# Side-chain changes in a minibinder against a RelE/ParE family toxin

A methionine, one residue from the end of the target chain, marked the edge of a site where helices and strands presented nonpolar side chains among polar neighbours. The target was a type II toxin-antitoxin system RelE/ParE family toxin from Enterobacteriaceae, and the binder was an 82-residue helical protein. Structures and binding effects alike came from prediction, so they are plausible estimates rather than measurements.

Target sequence: MTTNVEYLEFIKTAAFTRTRKNLMAEDEFREFQAWLLENHELGDTVAGTGGCKKVRWNRPGSGKSGGLRIIYYVRAASGRIYLIVMYPKNTQENLTDQQKAQIKSALQQMN

Starting binder: MRLTDEEFDAAVRDEAALDRLFAAIREAAGGRMTPEEQLEYVASATHLSALLRKPELSPDQREQRRELTEVARDLYRKFLAQ

Structure prediction before any mutation:
């Protein structure tokens, strides 16, 4: 294996990117991505999505107020992490059952 | 192609109009979304809906809404070109 470089690259929806810009600074996002590369297995499974996980990210220096929740999917076969949605803890944060089913359908087509 | 920029901008200020916008996007796709497009569709709808529920938006959130509206418009136009 001459190319044992980590192949976990991040694929972001445009909507994720536009939302992330308002919730994280660029340096914080780099820290989050580095952390996720090492810790993606720790996320909680999101039932009904066909394999998405959710992690909480507490912003440095933000105190005890809202953390962020990030929904992502790890496609180990391709070495990719898909960053799908991000939302503050105290918002209407839940994907509907229909949205979860749509994600599941998409992920099944990838495999 | 019939949804104008004004109709897109109006759609993100009212829940029923937002639902019609995303129904129009799905209709234009005709069942032909790639997996990545389906993820974008869900993510766009989720984030725009979250902004709609806020009683007031900051200037940064208004810019976010504008940018998310462009994402939805790009999807719509992409599917109409097929």
């Amino acid at each position: 294996m001459t190319t044992n470089v980590e192949y976990l690259e991040f694929i972001k929806t445009a909507a994720f990117t536009r939302t992330r810009k308002n919730l994280m600074a660029e340096d914080e996002f780099r820290e989050f991505q580095a952390w996720l590369l090492e810790n993606h297995e720790l996320g909680d499974t999101v039932a009904g999505t066909g394999g998405c996980k959710k992690v909480r990210w507490n912003r440095p220096g933000s105190g005890k107020s809202g953390g962020l929740r990030i929904i992502y999917y790890v496609r180990a076969a391709s070495g990719r992490i898909y960053l799908i949605v991000m939302y503050p803890k105290n918002t209407q944060e839940n994907l509907t059952d229909q949205q979860k089913a749509q994600i599941k359908s998409a992920l099944q087509q990838m495999n | 192609m019939r949804l104008t920029d004004e109709e897109f901008d109006a759609a993100v200020r009212d829940e029923a109009a937002l639902d019609r916008l995303f129904a129009a996007i799905r209709e234009a796709a005709g069942g032909r979304m790639t997996p990545e497009e389906q993820l974008e569709y869900v993510a766009s709808a989720t984030h725009l809906s979250a902004l709609l529920r806020k009683p007031e938006l900051s200037p940064d959130q208004r810019e976010q809404r504008r940018e998310l509206t462009e994402v939805a418009r790009d999807l719509y136009r992409k599917f109409l070109a097929q």

The binder's third helix lay across the target from Thr13 and Ala14 to the helix bearing Gln99 and Ile103, while its fourth helix met target Arg18, Thr19 and Asn22. Each variant was compared with its parent, the best design up to that point.

## Glu36Asp

Glu36Asp, in the third helix, left computed binding about the same. The glutamate had rested against target Met110, whereas the shorter aspartate only grazed Met110 and Tyr82. This edge contact seemed to contribute little.

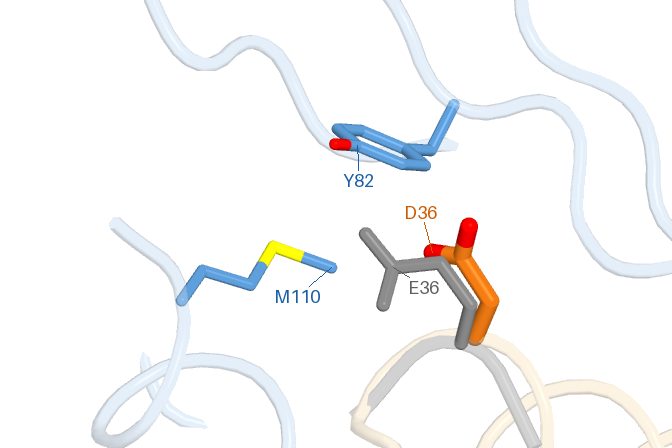
Glu36Asp is shown near target Tyr82 and Met110, with the old side chain gray, the new one orange and target residues blue. Throughout, dashed lines are the polar contacts of just the one model drawn; the discussion ignores those that don't recur across predictions.

## Val71Phe

Computed binding went down with Val71Phe, in the fourth helix. Valine had sat against target Ala14, but phenylalanine found no lasting contact. The ring was probably too bulky for that spot, and gains elsewhere, including a salt bridge from binder Glu67 to target Arg18, did not compensate.

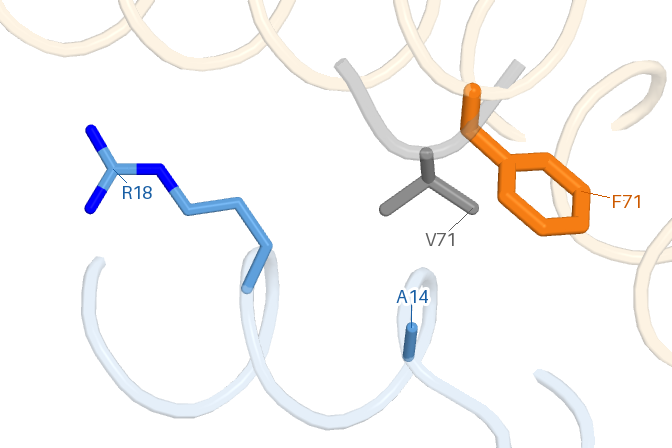
Val71Phe is shown with target Ala14 and Arg18.

## Val42Asn

With Val42Asn, computed binding went down sharply. Valine, midway along the third helix, had nestled against target Gln99, Gln102 and Ile103. The variant could not be placed reliably on the target, so its contacts were unknown. Asparagine presumably lacked the shape and nonpolar surface that suited this patch.

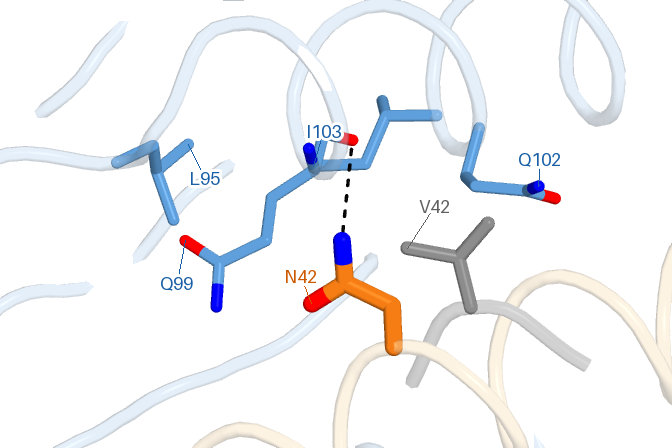
Val42Asn is shown with target Leu95, Gln99, Gln102 and Ile103.

## Gln64Asp

Gln64Asp, in the fourth helix, sent computed binding down. Glutamine had touched and hydrogen-bonded to target Thr19 and Asn22; aspartate still touched Thr19 but bonded only to Asn22. Binder His47 also lost its hydrogen bond to target Thr19, and binder Glu67 its salt bridge to target Lys21. A short, charged side chain may have covered this surface poorly.

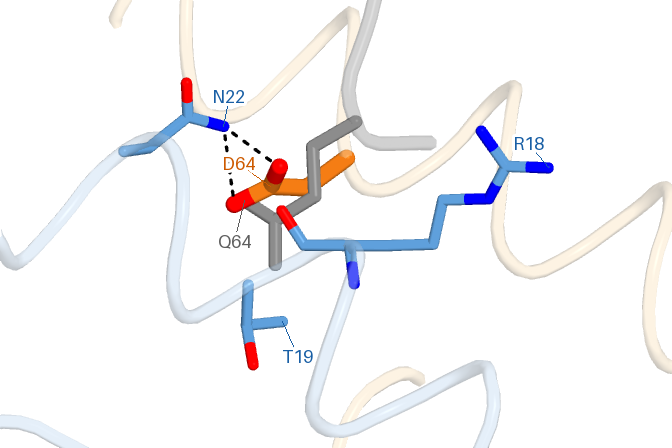
Gln64Asp is shown with target Arg18, Thr19 and Asn22.

## Val71Thr

Computed binding held steady with Val71Thr. Threonine only brushed target Ala14 and Arg18, where valine had leaned on Ala14. Since threonine resembles valine in shape, the comparison with phenylalanine suggested that size mattered more here than polarity.

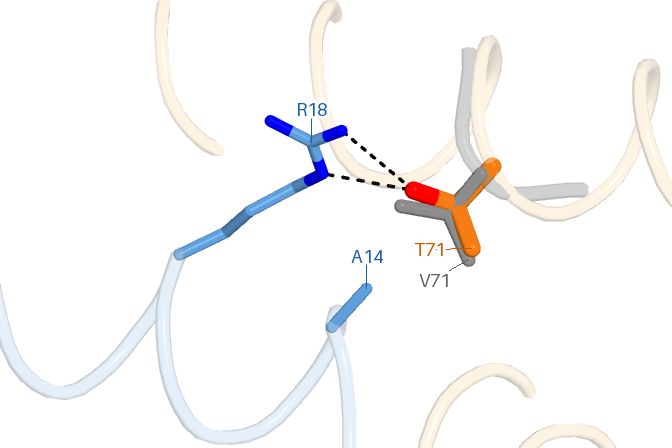
Val71Thr is shown with target Ala14 and Arg18.

## Gln64Leu

With Gln64Leu, computed binding went up, and this variant became the parent. Leucine gave up glutamine's hydrogen bonds but lay against target Arg18, Thr19 and Asn22. Elsewhere, binder Thr46 reached target Asn94, and binder His47 bonded to the backbone of target Met86.

Polar residues also have carbon surfaces, and leucine probably covered these without the cost of stripping water from an amide or carboxylate. The His47 bond and Glu67 salt bridge lost with aspartate were lost here too, so they alone could not explain the earlier drop.

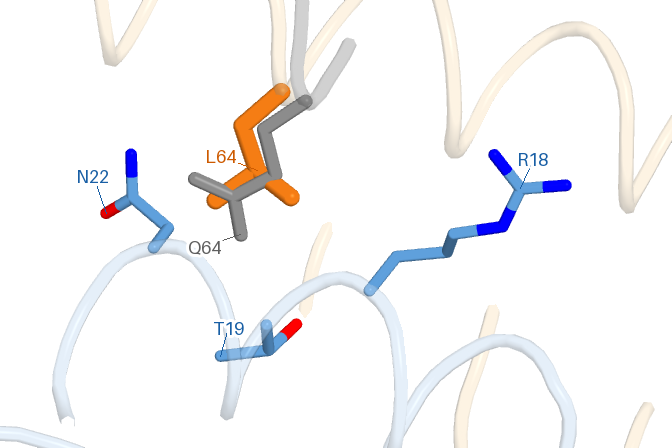
Gln64Leu is shown with target Arg18, Thr19 and Asn22.

## Val42Thr

Val42Thr made no clear difference to computed binding. Threonine kept valine's contacts with target Gln99 and Ile103 and hydrogen-bonded to Gln102. Unlike asparagine, it branches at the beta carbon as valine does, which may be why its polarity was tolerated.

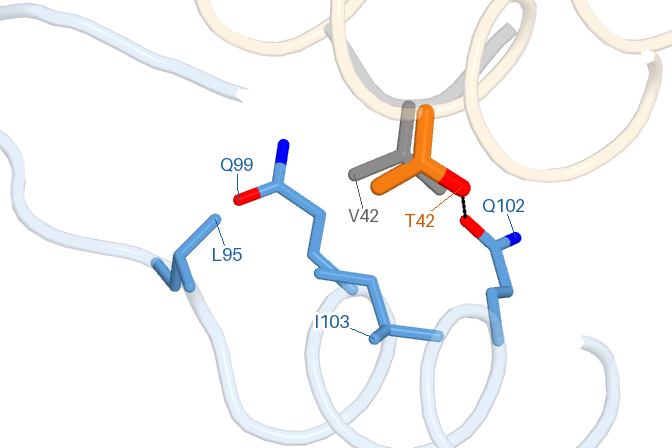
Val42Thr is shown with target Leu95, Gln99, Gln102 and Ile103.

## Ala43Ile

Computed binding stayed level with Ala43Ile, in the third helix. Alanine had touched target Thr13; isoleucine met Ile84 and Val85 instead, and the binder shifted. Binder Leu39 gained target Met110, while binder Glu40 lost its bond to the backbone of target Ala15. Gains and losses apparently balanced.

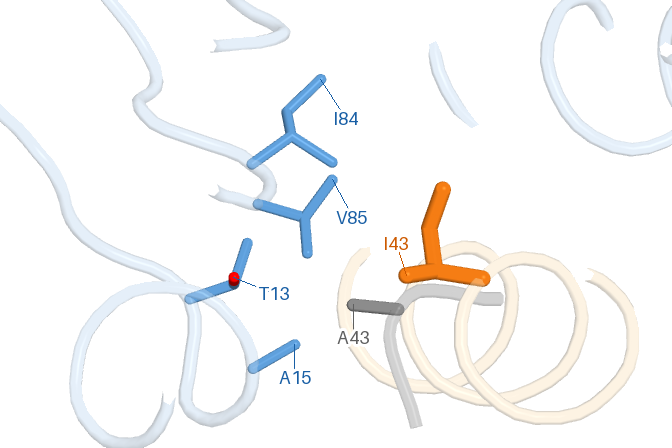
Ala43Ile is shown with target Thr13, Ala15, Ile84 and Val85.

## Glu67Met

After Glu67Met, in the fourth helix, computed binding was essentially unchanged. The parent's glutamate had formed a salt bridge with target Arg18. Methionine lay along Arg18 and also reached Asn22, so added packing may have offset the lost charge pair.

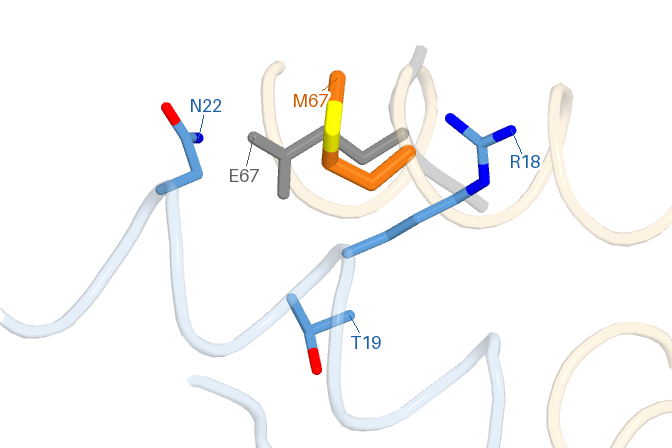
Glu67Met is shown with target Arg18, Thr19 and Asn22, with the old binder overlaid on the new pose.

## Glu40Trp

Glu40Trp, in the third helix, drove computed binding far down. Glutamate had hydrogen-bonded to the backbone of target Ala14 and Ala15, at the start of a helix, where exposed amide groups suit a carboxylate. Tryptophan touched Ala14, Ala15 and Arg18 but made neither bond, a likely cause of the drop. The binder also moved, and its Thr46 lost a hydrogen bond to target Gln99.

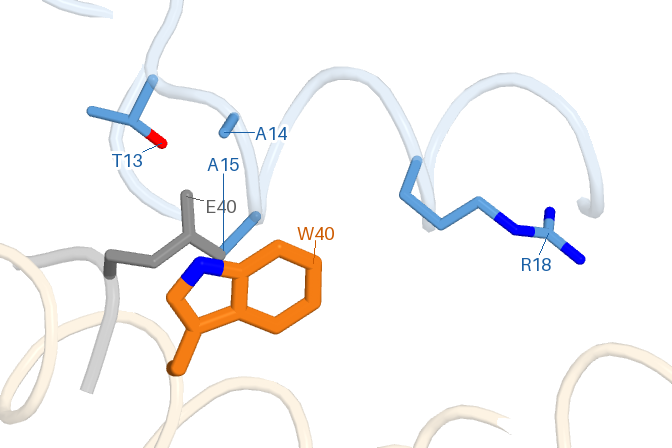
Glu40Trp is shown with target Thr13, Ala14, Ala15 and Arg18.

## Ser58Asp

Ser58Asp left computed binding about where it was. Neither side chain at this binder loop position kept in contact with the target, so the added charge probably faced solvent.

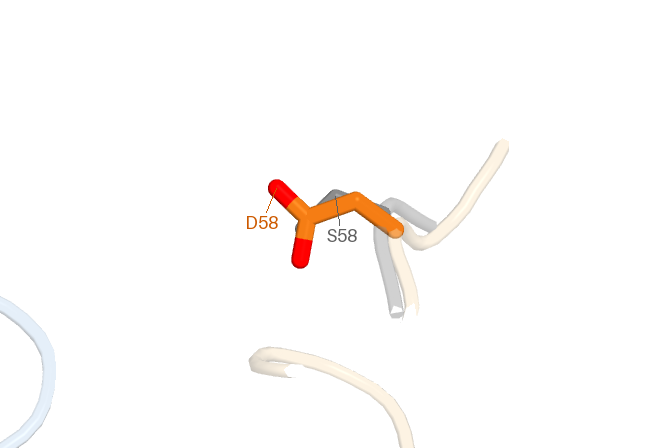
Ser58Asp is shown with no target residue close enough to draw.

## Thr46His

Computed binding hardly moved with Thr46His, in the third helix. Like threonine, histidine touched target Leu95 and hydrogen-bonded to Gln99. It also reached Val85 and bonded to the backbone of target Glu93, which gained a salt bridge with binder Lys54. Losses may have cancelled these gains: binder Pro35 left target Ala106, and binder His47 lost its bond to target Met86.

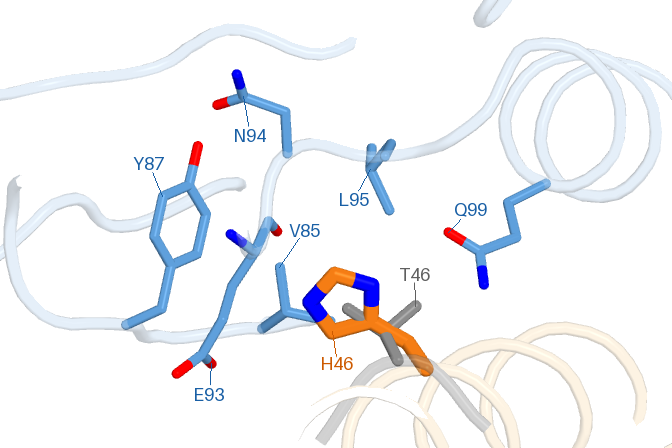
Thr46His is shown with target Val85, Tyr87, Glu93, Asn94, Leu95 and Gln99.

## Glu36Val

With Glu36Val, computed binding remained much the same. In this parent, glutamate only skimmed target Met110, and valine made similarly faint contact with Tyr82. As with aspartate, the position appeared peripheral.

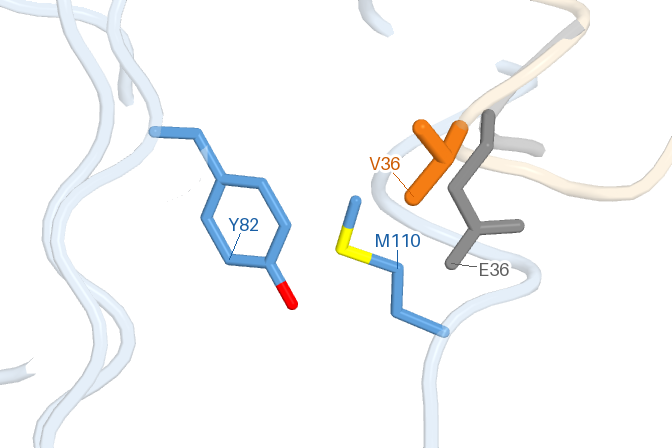
Glu36Val is shown with target Tyr82 and Met110.

## Glu63Val

Computed binding went up with Glu63Val, and the change was carried forward alongside Gln64Leu. Glutamate at this fourth-helix position had made no stable target contact, whereas valine settled against target Asn22 and Leu23. The binder shifted, bringing its Leu39 onto target Thr13 and Met110, and its Ala43 from target Thr13 to Val85. The benefit plausibly came from covering the nonpolar Leu23, perhaps helped by this wider repacking.

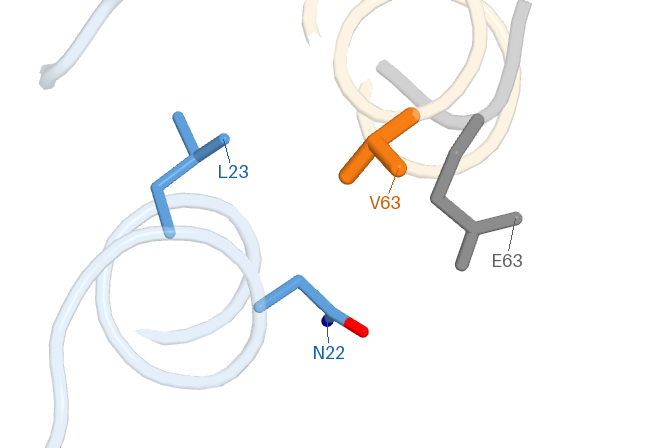
Glu63Val is shown with target Asn22 and Leu23, with the old binder overlaid on the new pose.

## Arg66Ser

Arg66Ser, in the fourth helix, brought computed binding down. Arginine had hydrogen-bonded to target Asn22, while serine, presumably too short, made no persistent contact. Some of the parent's packing also reverted, with binder Leu39 leaving target Thr13 and binder Ala43 leaving target Val85.

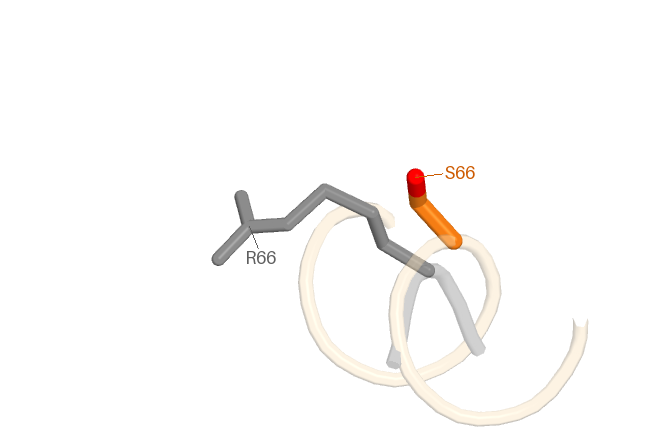
Arg66Ser is shown with the old binder overlaid on the new pose and no target residue close enough to draw.

## Glu40Trp, revisited

When Glu40Trp was made in the Glu63Val+Gln64Leu parent, computed binding again went down steeply. Here glutamate had touched target Thr13 and Ala14 and bonded to the Ala14 backbone. Tryptophan merely rested on Ala14, and binder Leu39 and Leu68 lost some packing. The same result in two backgrounds suggested that a large ring could not replace that backbone bond.

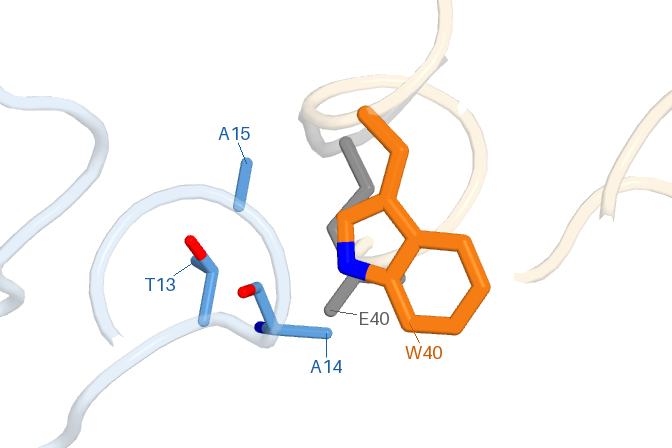
Glu40Trp is shown with target Thr13, Ala14 and Ala15.

## The design and its target

The best design was Glu63Val+Gln64Leu, with computed binding far above that of the start.

Final binder: MRLTDEEFDAAVRDEAALDRLFAAIREAAGGRMTPEEQLEYVASATHLSALLRKPELSPDQRVLRRELTEVARDLYRKFLAQ

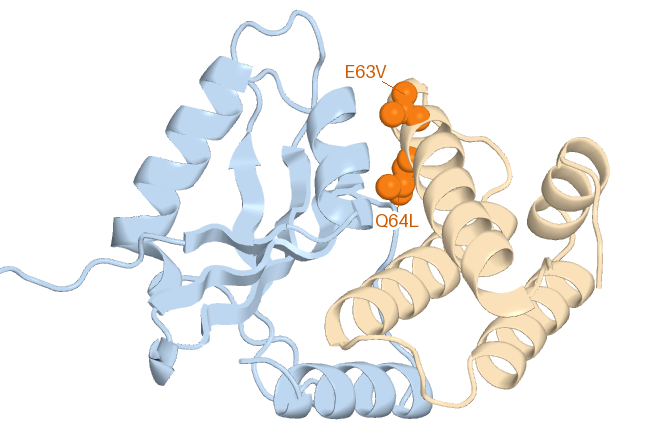
The final complex is shown with the target pale blue, the binder pale orange and side chains that differ from the start as orange spheres.

On the binder's third helix, the predictions favored glutamate at position 40, bonded to the backbone of target Ala14, and a small beta-branched residue at 42, against target Ile103. Binder Leu39 covered the nonpolar patch around target Ile103, Leu107 and Met110, although it was never varied. Threonine and histidine both served at binder position 46, each bonding to target Gln99.

On the fourth helix, they favored nonpolar side chains at 63 and 64. Valine met target Asn22 and Leu23, while leucine, in the final pose, lay against target Tyr87, Pro88 and Thr91. They also favored the long reach of arginine at binder position 66 and a compact residue at 71.

Binder positions 36, 43, 58 and 67 tolerated the changes tried. By these predictions, the choices to avoid were bulky aromatics at 40 or 71, asparagine at 42, aspartate at 64 and serine at 66.